# Shaping a nanobody against the UPF0102 protein HUU47_08950

The residue that catches the eye at this site is a phenylalanine in the middle of an aromatic loop, Asp-Phe-Phe-Gly-Phe. It belongs to the target, UPF0102 protein HUU47_08950 from Bacteroidota, and the binder is a 124-residue nanobody. All structures and outcomes here are computed, and nothing has been measured experimentally.

Target sequence, possibly a single domain: MTEKSITGKKGEEAAVEYLIKKGYQIISTNKRFGKAEIDIIAKKDTEIVFVEVKTRTSDFFGFPEEFVTDKKIEMMSKAAEQFIEQNSSFTEIRFDIISVIFKNDKYQITHIEDAFTP

Starting nanobody: QVQLQQSGGGLVQAGGSLRLSCAASGRPLDIAAVGWFRQAPGKEREFVGGIILLLNKITYADSVRGRFTISRDDAKATVYLQMNSLKPEDTAVYYCATSTRASRIESPGPYDIWGQGTQVTVSS

Predicted starting complex, target first:
């Protein structure tokens, strides 16, 4: 298992812990909708939050090679539609990004709420 | 907490160019969006342009599209506003601002931290 693969798995675990600490209920992780996979589906209040976790390789503004693409946005939007069709009790959805940097056995987490709209 | 330091600006003749800088320090990883706003005397603060950092998506106000360009230097935690083909009506105090949210970036409301402002004066 590569250092990047191990860091990515630890990053997703850290994002789950962060969301729980912030009062989110975790509905599922790594949920597949056809070929699409949603990293974390969580709930807070009446909102269902679809979360993309990005492991960052720099300590700034983002990773040029790891931007969330329009294709990814479209894929996440379609997955959210399927989830809502299967779970009619939810009334609001939100798409978030959690950015994780792993340094010195610690995670620095940035939670970007409402990162895009379908 | 994020802190912003603006630089650039000044007096320029119509048709000229200026570049504004907005450097973030403290907790730059908390920034989801950077917006540029301007306020002319006697007018309301208006959106000029902005960037959603993890999407690398840039939006411009119609009045500056094609003349102004937003760019970034991630290593310096800095966003730039390159202003070309300047007109007297571009005269204003320019502010950069940051938000921890990526929605509604064309409105000033989502922005939590504001730069000190930089005067740009375009003479005819």
């Amino acid at each position: 298992m590569t250092e990047k693969s191990i860091t990515g798995k630890k990053g997703e675990e850290a994002a789950v812990e962060y969301l729980i600490k912030k009062g989110y209920q975790i509905i599922s992780t790594n949920k597949r909708f056809g070929k699409a996979e949603i990293d974390i589906i969580a709930k807070k209040d009446t909102e269902i939050v679809f979360v993309e976790v990005k492991t960052r390789t720099s300590d700034f503004f983002g990773f040029p090679e790891e931007f969330v693409t329009d294709k990814k946005i479209e894929m996440m939007s379609k997955a959210a539609e399927q989830f809502i069709e299967q779970n009619s009790s939810f009334t609001e959805i939100r798409f978030d990004i959690i950015s994780v940097i792993f340094k010195n056995d610690k995670y620095q987490i940035t939670h970007i709420e409402d990162a895009f709209t379908p | 907490q994020v802190q912003l330091q603006q630089s650039g600006g000044g007096l320029v003749q119509a048709g000229g160019s200026l570049r504004l800088s907005c450097a973030a320090s403290g907790r730059p990883l908390d920034i989801a969006a950077v917006g540029w706003f301007r306020q002319a005397p006697g007018k309301e603060r208006e959106f000029v342009g902005g960037i959603i950092l993890l999407l690398n998506k840039i939006t411009y106000a119609d009045s500056v599209r094609g003349r102004f360009t937003i760019s970034r230097d991630d290593a310096k935690a800095t966003v730039y506003l390159q202003m070309n083909s300047l007109k007297p009506e571009d005269t204003a105090v320019y502010y950069c601002a940051t938000s921890t949210r990526a929605s509604r970036i064309e409105s000033p409301g989502p922005y939590d931290i504001w730069g000190q402002g930089t005067q740009v004066t375009v003479s005819s």

Numbering runs sequentially along each chain, with no antibody scheme. Changes always refer to the nanobody, and each trial is compared with the baseline, the best design up to that point.

## The binding loops

Trial 1, I31V in CDR1, leaves the ranking about level. Valine trims a methyl group from isoleucine, but the model cannot place either version on the target with confidence. The start remains the baseline.

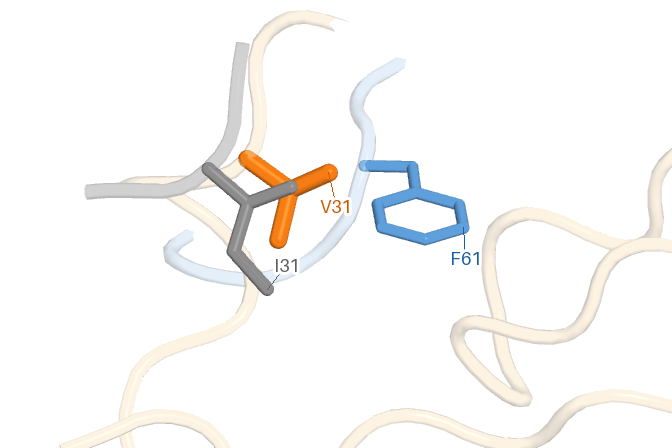
I31V near target F61, with the old side chain in gray, the new one in orange and target residues in blue. The close-ups each come from a single predicted structure, whose polar contacts are dashed; some don't hold up in repeat predictions, and the text doesn't count them.

Trial 2 changes all three CDRs with A32G/L54Y/R101Y and ranks lower. It removes a methyl group, adds two aromatic rings and gives up a positive charge. The binder still has no reliable placement, so contacts offer no explanation.

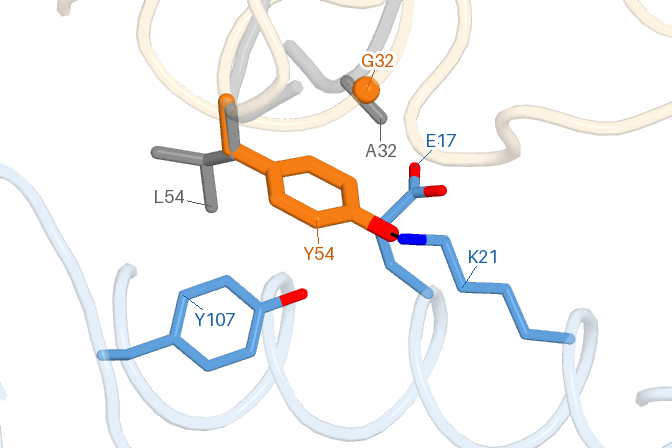
L54Y and A32G with target E17, K21 and Y107, the old binder superimposed on the new pose.

## CDR1 and target D59

Trial 3, L29A, is more likely to bind, by the model. A defined pose emerges, with A29 resting against target D59 and hydrogen bonding to it backbone to backbone. Leucine's branched side chain may have hindered that close approach. L29A enters the baseline.

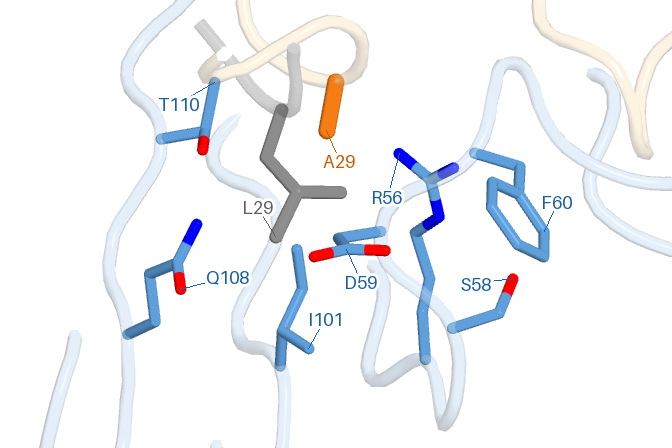
L29A among target R56, S58, D59, F60, I101, Q108 and T110.

With A29G/L55M/N56S, trial 4 comes out behind in the prediction. In the baseline, A29 meets target D59, while CDR2 residue L55 lies against target V68 and F116, and N56 against target F67. The variant has no dependable pose. Glycine may loosen CDR1, but either CDR2 change could also be responsible.

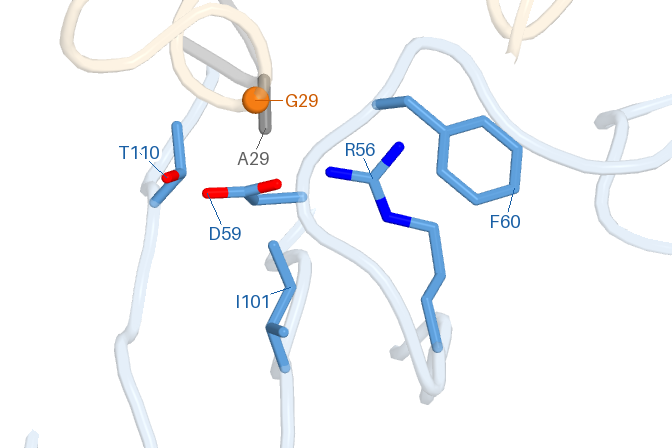
A29G beside target R56, D59, F60, I101 and T110.

Trial 5, A29S/D30G/T100K, ranks lower. Again the pose becomes uncertain. Serine makes position 29 polar, and glycine removes the side chain of D30, a residue that had leaned on target T110 and hydrogen bonded to it. T100, in CDR3, had only grazed target I112.

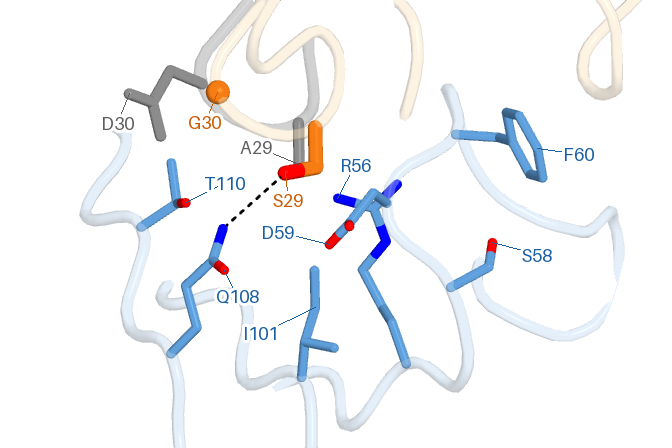
A29S and D30G with target R56, S58, D59, F60, I101, Q108 and T110.

T100K alone, in trial 6, makes no real difference to the prediction. The longer lysine brushes target H111 and E113 as well as I112, without engaging them firmly. It is not kept here, but its neutrality suggests that the CDR1 changes caused the loss in trial 5.

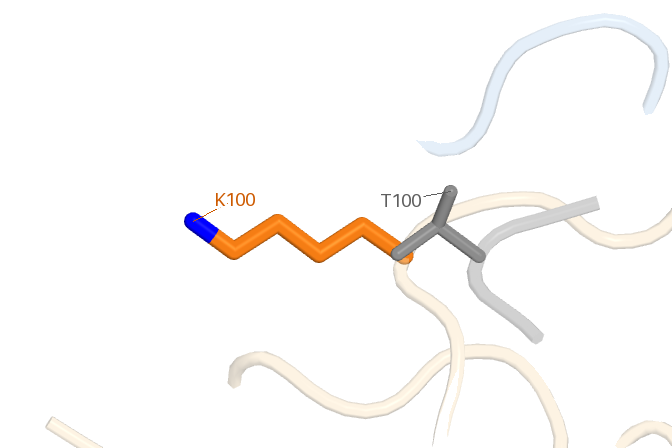
T100K, with no target residue near enough to be drawn.

## CDR2 and the patch around target I97

In trial 7, L54Y/T100K/A102G, the modelled interaction gets stronger. L54 had touched target I97 and made a backbone hydrogen bond with target V68. Tyrosine keeps both, spreads onto target F63, I112 and A115, and hydrogen bonds to the A115 backbone. A ring with a polar tip plausibly suits this hydrophobic patch bordered by accessible backbone.

In CDR3, K100 stays peripheral and G102 touches target A115 more lightly than alanine did. In CDR1, I31 gains contact with target F61, while A29 loses its hydrogen bond. Tyrosine is the tempting explanation, but it is not isolated, and it did not rescue the unplaced binder in trial 2. All three changes are carried forward.

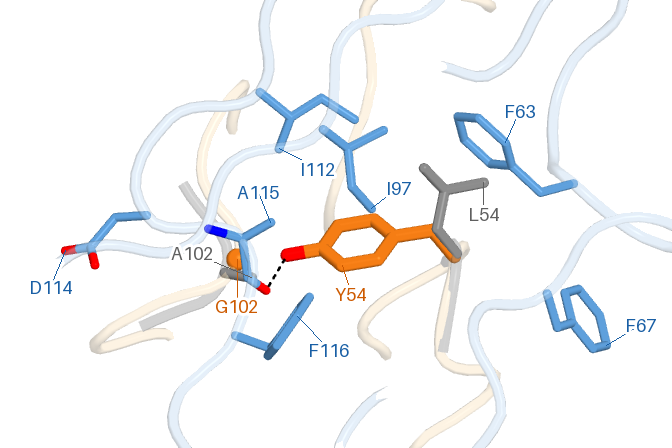
L54Y and A102G with target F63, F67, I97, I112, D114, A115 and F116.

Trial 8, P28F/Y54A/S103G, is less likely to bind, by the model. A54 retains target F63 and the V68 backbone bond but loses I97, I112 and A115, and binder I31 leaves target F61. There are gains too: F28 adds target F60 to proline's F61 contact, L55 reaches target I73 and F116, and G102 and G103 bond to the backbone of target D114. Emptying the patch at position 54 probably outweighs these, though the other changes may contribute.

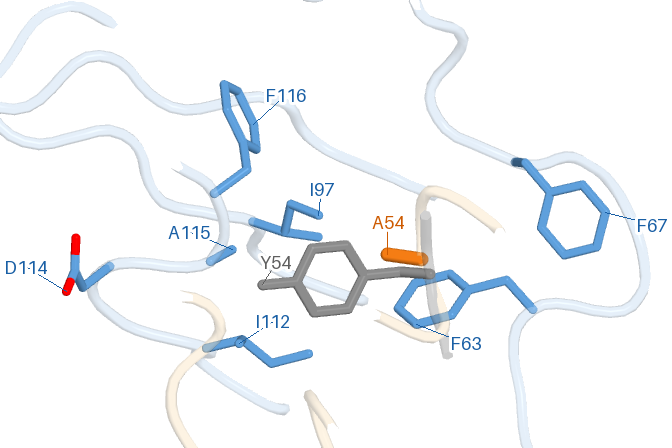
Y54A facing target F63, F67, I97, I112, D114, A115 and F116.

L55I/S103G puts trial 9 behind in the prediction. Isoleucine adds target I73 and F116 to leucine's V68 contact, and G103 makes a backbone bond with target D114, which serine had only skimmed. These contacts do not explain the loss. S103G appears in both this trial and the previous one, but never alone.

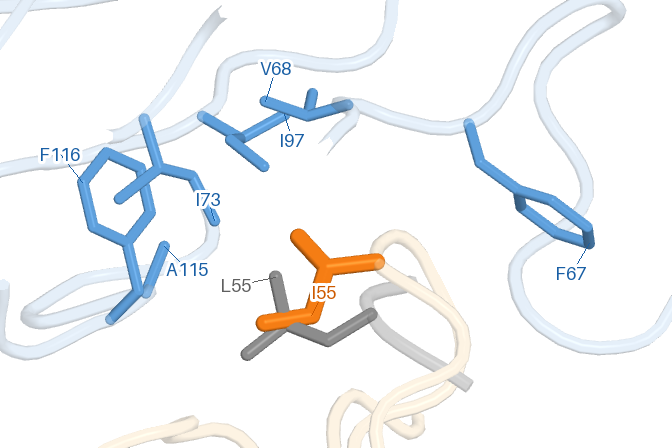
L55I with target F67, V68, I73, I97, A115 and F116.

## CDR1 along the target strand

For trial 10, R27Y/A32I, the modelled interaction gets weaker. R27 had lain against target Q108, whereas tyrosine finds no lasting partner. I32 meets target I112 just as alanine did, so its bulk brings no new neighbor. Either losing arginine's flexible reach or crowding position 32 could account for the result.

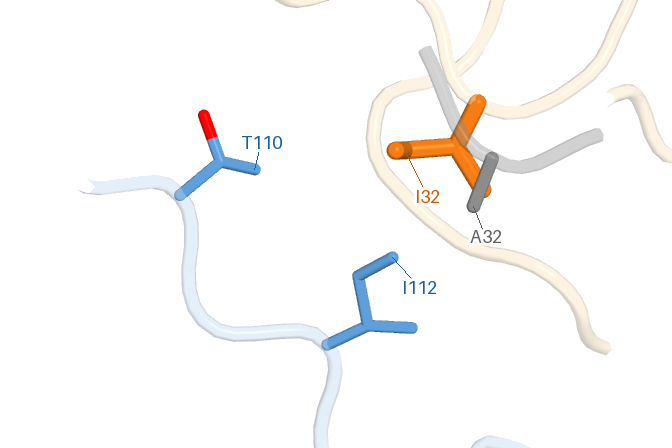
A32I next to target T110 and I112.

Trial 11, A29M, ranks about the same. Methionine keeps the contact with target D59 and extends to target I101. Position 29 can therefore accept a long, flexible side chain, and size alone is unlikely to explain the effect of L29A. Alanine stays.

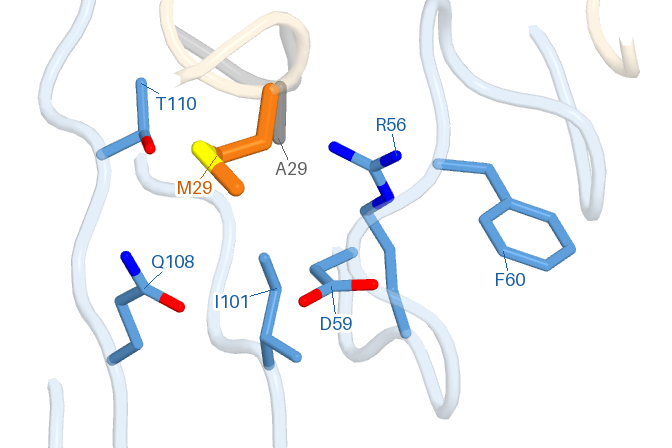
A29M among target R56, D59, F60, I101, Q108 and T110.

## Position 54 and the neighboring loops

Trial 12, P28T/Y54H, comes out ahead in the prediction. T28 sits against target F61 as proline did, and histidine preserves all of tyrosine's contacts and hydrogen bonds. The gains lie elsewhere: R27 bonds to the backbone of target I109, L55 meets target F116, and G102 makes a backbone bond with target D114. A smaller ring, or a CDR1 freed from proline's constraint, may let the loops settle better. Both changes join the baseline.

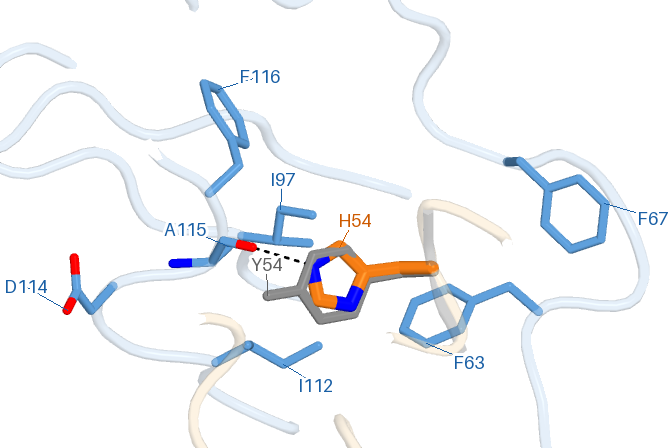
Y54H with target F63, F67, I97, I112, D114, A115 and F116.

Trial 13 pairs H54Y with D112I in CDR3 and ranks lower. Position 54 keeps its partners, and binder position 112 has no persistent target contact in either form. However, L55 loses target F116, G102 loses its bond to target D114, and binder R101 loses a salt bridge with target E113. This partly reverses the previous gains, consistent with histidine fitting better, although removing the aspartate could disturb CDR3 indirectly.

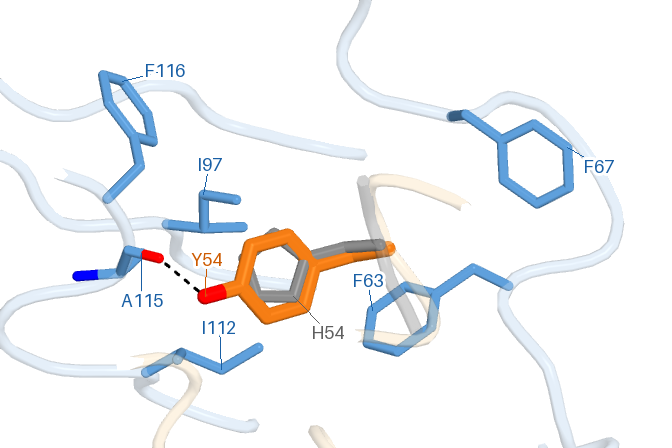
H54Y with target F63, F67, I97, I112, A115 and F116.

The prediction holds roughly steady for trial 14, R27N/I52V. The shorter asparagine gives up arginine's hold on target Q108 and I109, while V52 in CDR2 grazes target A115 as isoleucine did. New contacts of L53 with target G62 and L55 with target I73 may compensate. Neither change is kept, but R27 appears replaceable.

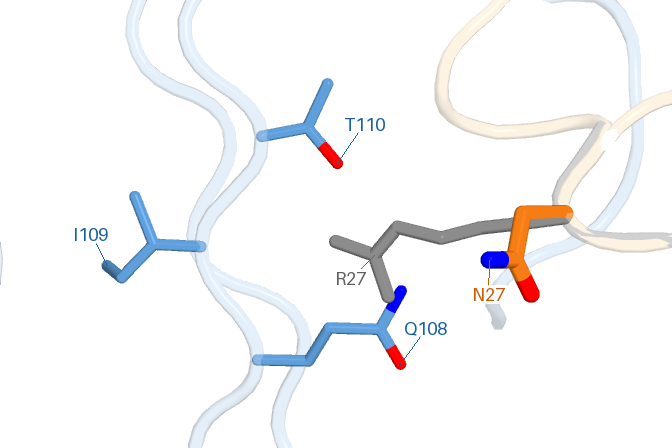
R27N near target Q108, I109 and T110.

## Around target D114 and F61

Trial 15, T28S/G102L, is far less likely to bind, by the model. T28 had touched target F61 and G102 had bonded to the backbone of target D114, but the variant cannot be placed confidently. Serine removes only a methyl group, so the likelier cause is leucine crowding a close backbone approach. That remains an inference, since neither change is tested alone.

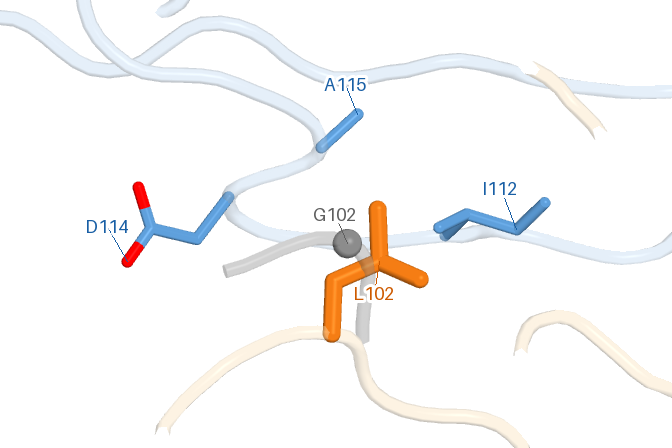
G102L beside target I112, D114 and A115.

D30E/L53Y/S103V leaves trial 16 about even with the baseline. E30 loses aspartate's hydrogen bond to target T110, and Y53 only brushes target F61 and F67, where leucine sat firmly on F61. V103 trades serine's hydrogen bonds with target D114 for packing against D114, F116 and T117.

R27 also loses its bond to target I109. Target F61 parts from T28 and I31 but gains H54 and a backbone hydrogen bond from framework R72, while framework D74 meets target F60. The gains and losses seem to cancel, and the baseline stands.

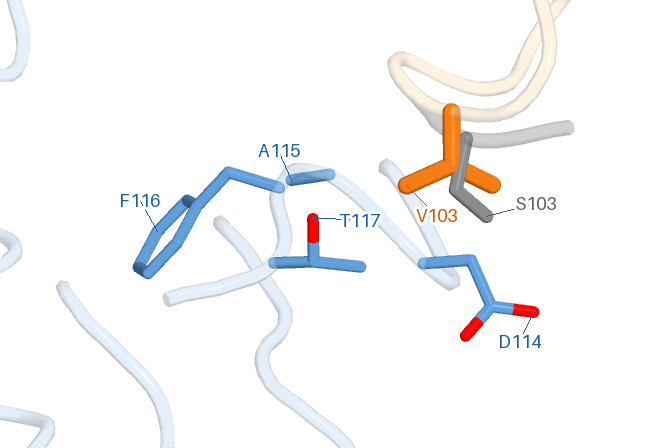
S103V with target D114, A115, F116 and T117.

In trial 17, A29F/H54Y/D112I, the modelled interaction gets weaker. F29 adds target I101 and Q108 to the D59 contact, Y54 keeps histidine's partners, and binder position 112 still has no stable target contact. Hydrogen bonds disappear between R27 and target I109, and from G102 and the S103 side chain to target D114. H54Y/D112I already ranked lower without A29F, so phenylalanine cannot be singled out.

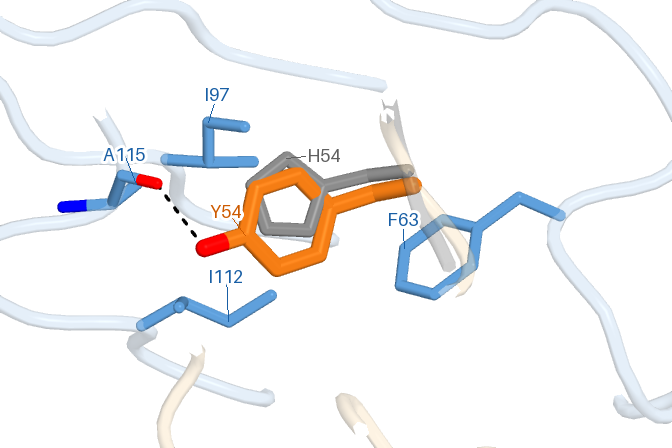
H54Y against target F63, I97, I112 and A115.

## The whole interface

The best design comes from trial 12 and carries P28T/L29A/L54H/T100K/A102G. It ranks far higher than the start, and its predicted interface is moderately confident.

Its sequence: QVQLQQSGGGLVQAGGSLRLSCAASGRTADIAAVGWFRQAPGKEREFVGGIILHLNKITYADSVRGRFTISRDDAKATVYLQMNSLKPEDTAVYYCATSKRGSRIESPGPYDIWGQGTQVTVSS

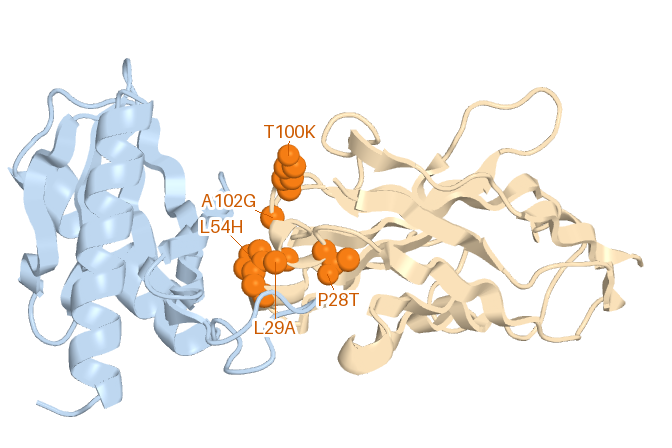
The final complex, with the target pale blue, the binder pale orange and side chains that differ from the start shown as orange spheres.

The predictions favor a ring capable of hydrogen bonding at binder position 54, with histidine in the best design. It covers target F63, I97, I112 and A115 and bonds to the V68 and A115 backbones. Beside it, L55 lies against target V68 and F116. Target F61 is surrounded by T28, I31, L53 and framework D74 and A77, while N56 and framework R72 meet target F67.

In CDR1, the model favors alanine at 29 against target D59, though methionine does about as well. D30 supplies a hydrogen bond to target T110. In CDR3, the favored arrangement has positively charged R101 pairing with target E113 and D114, and small G102 and S103 hydrogen bonding to D114. Positions 27, 100 and 103 show some tolerance.

The predictions argue against leucine at 29 and, less certainly because other changes accompany them, against leucine at 102, alanine at 54, glycine at 29, 30 or 103, and H54Y combined with D112I. Extra hydrophobic contact alone does not reliably improve predicted binding here, so judge each change by what happens across all three loops.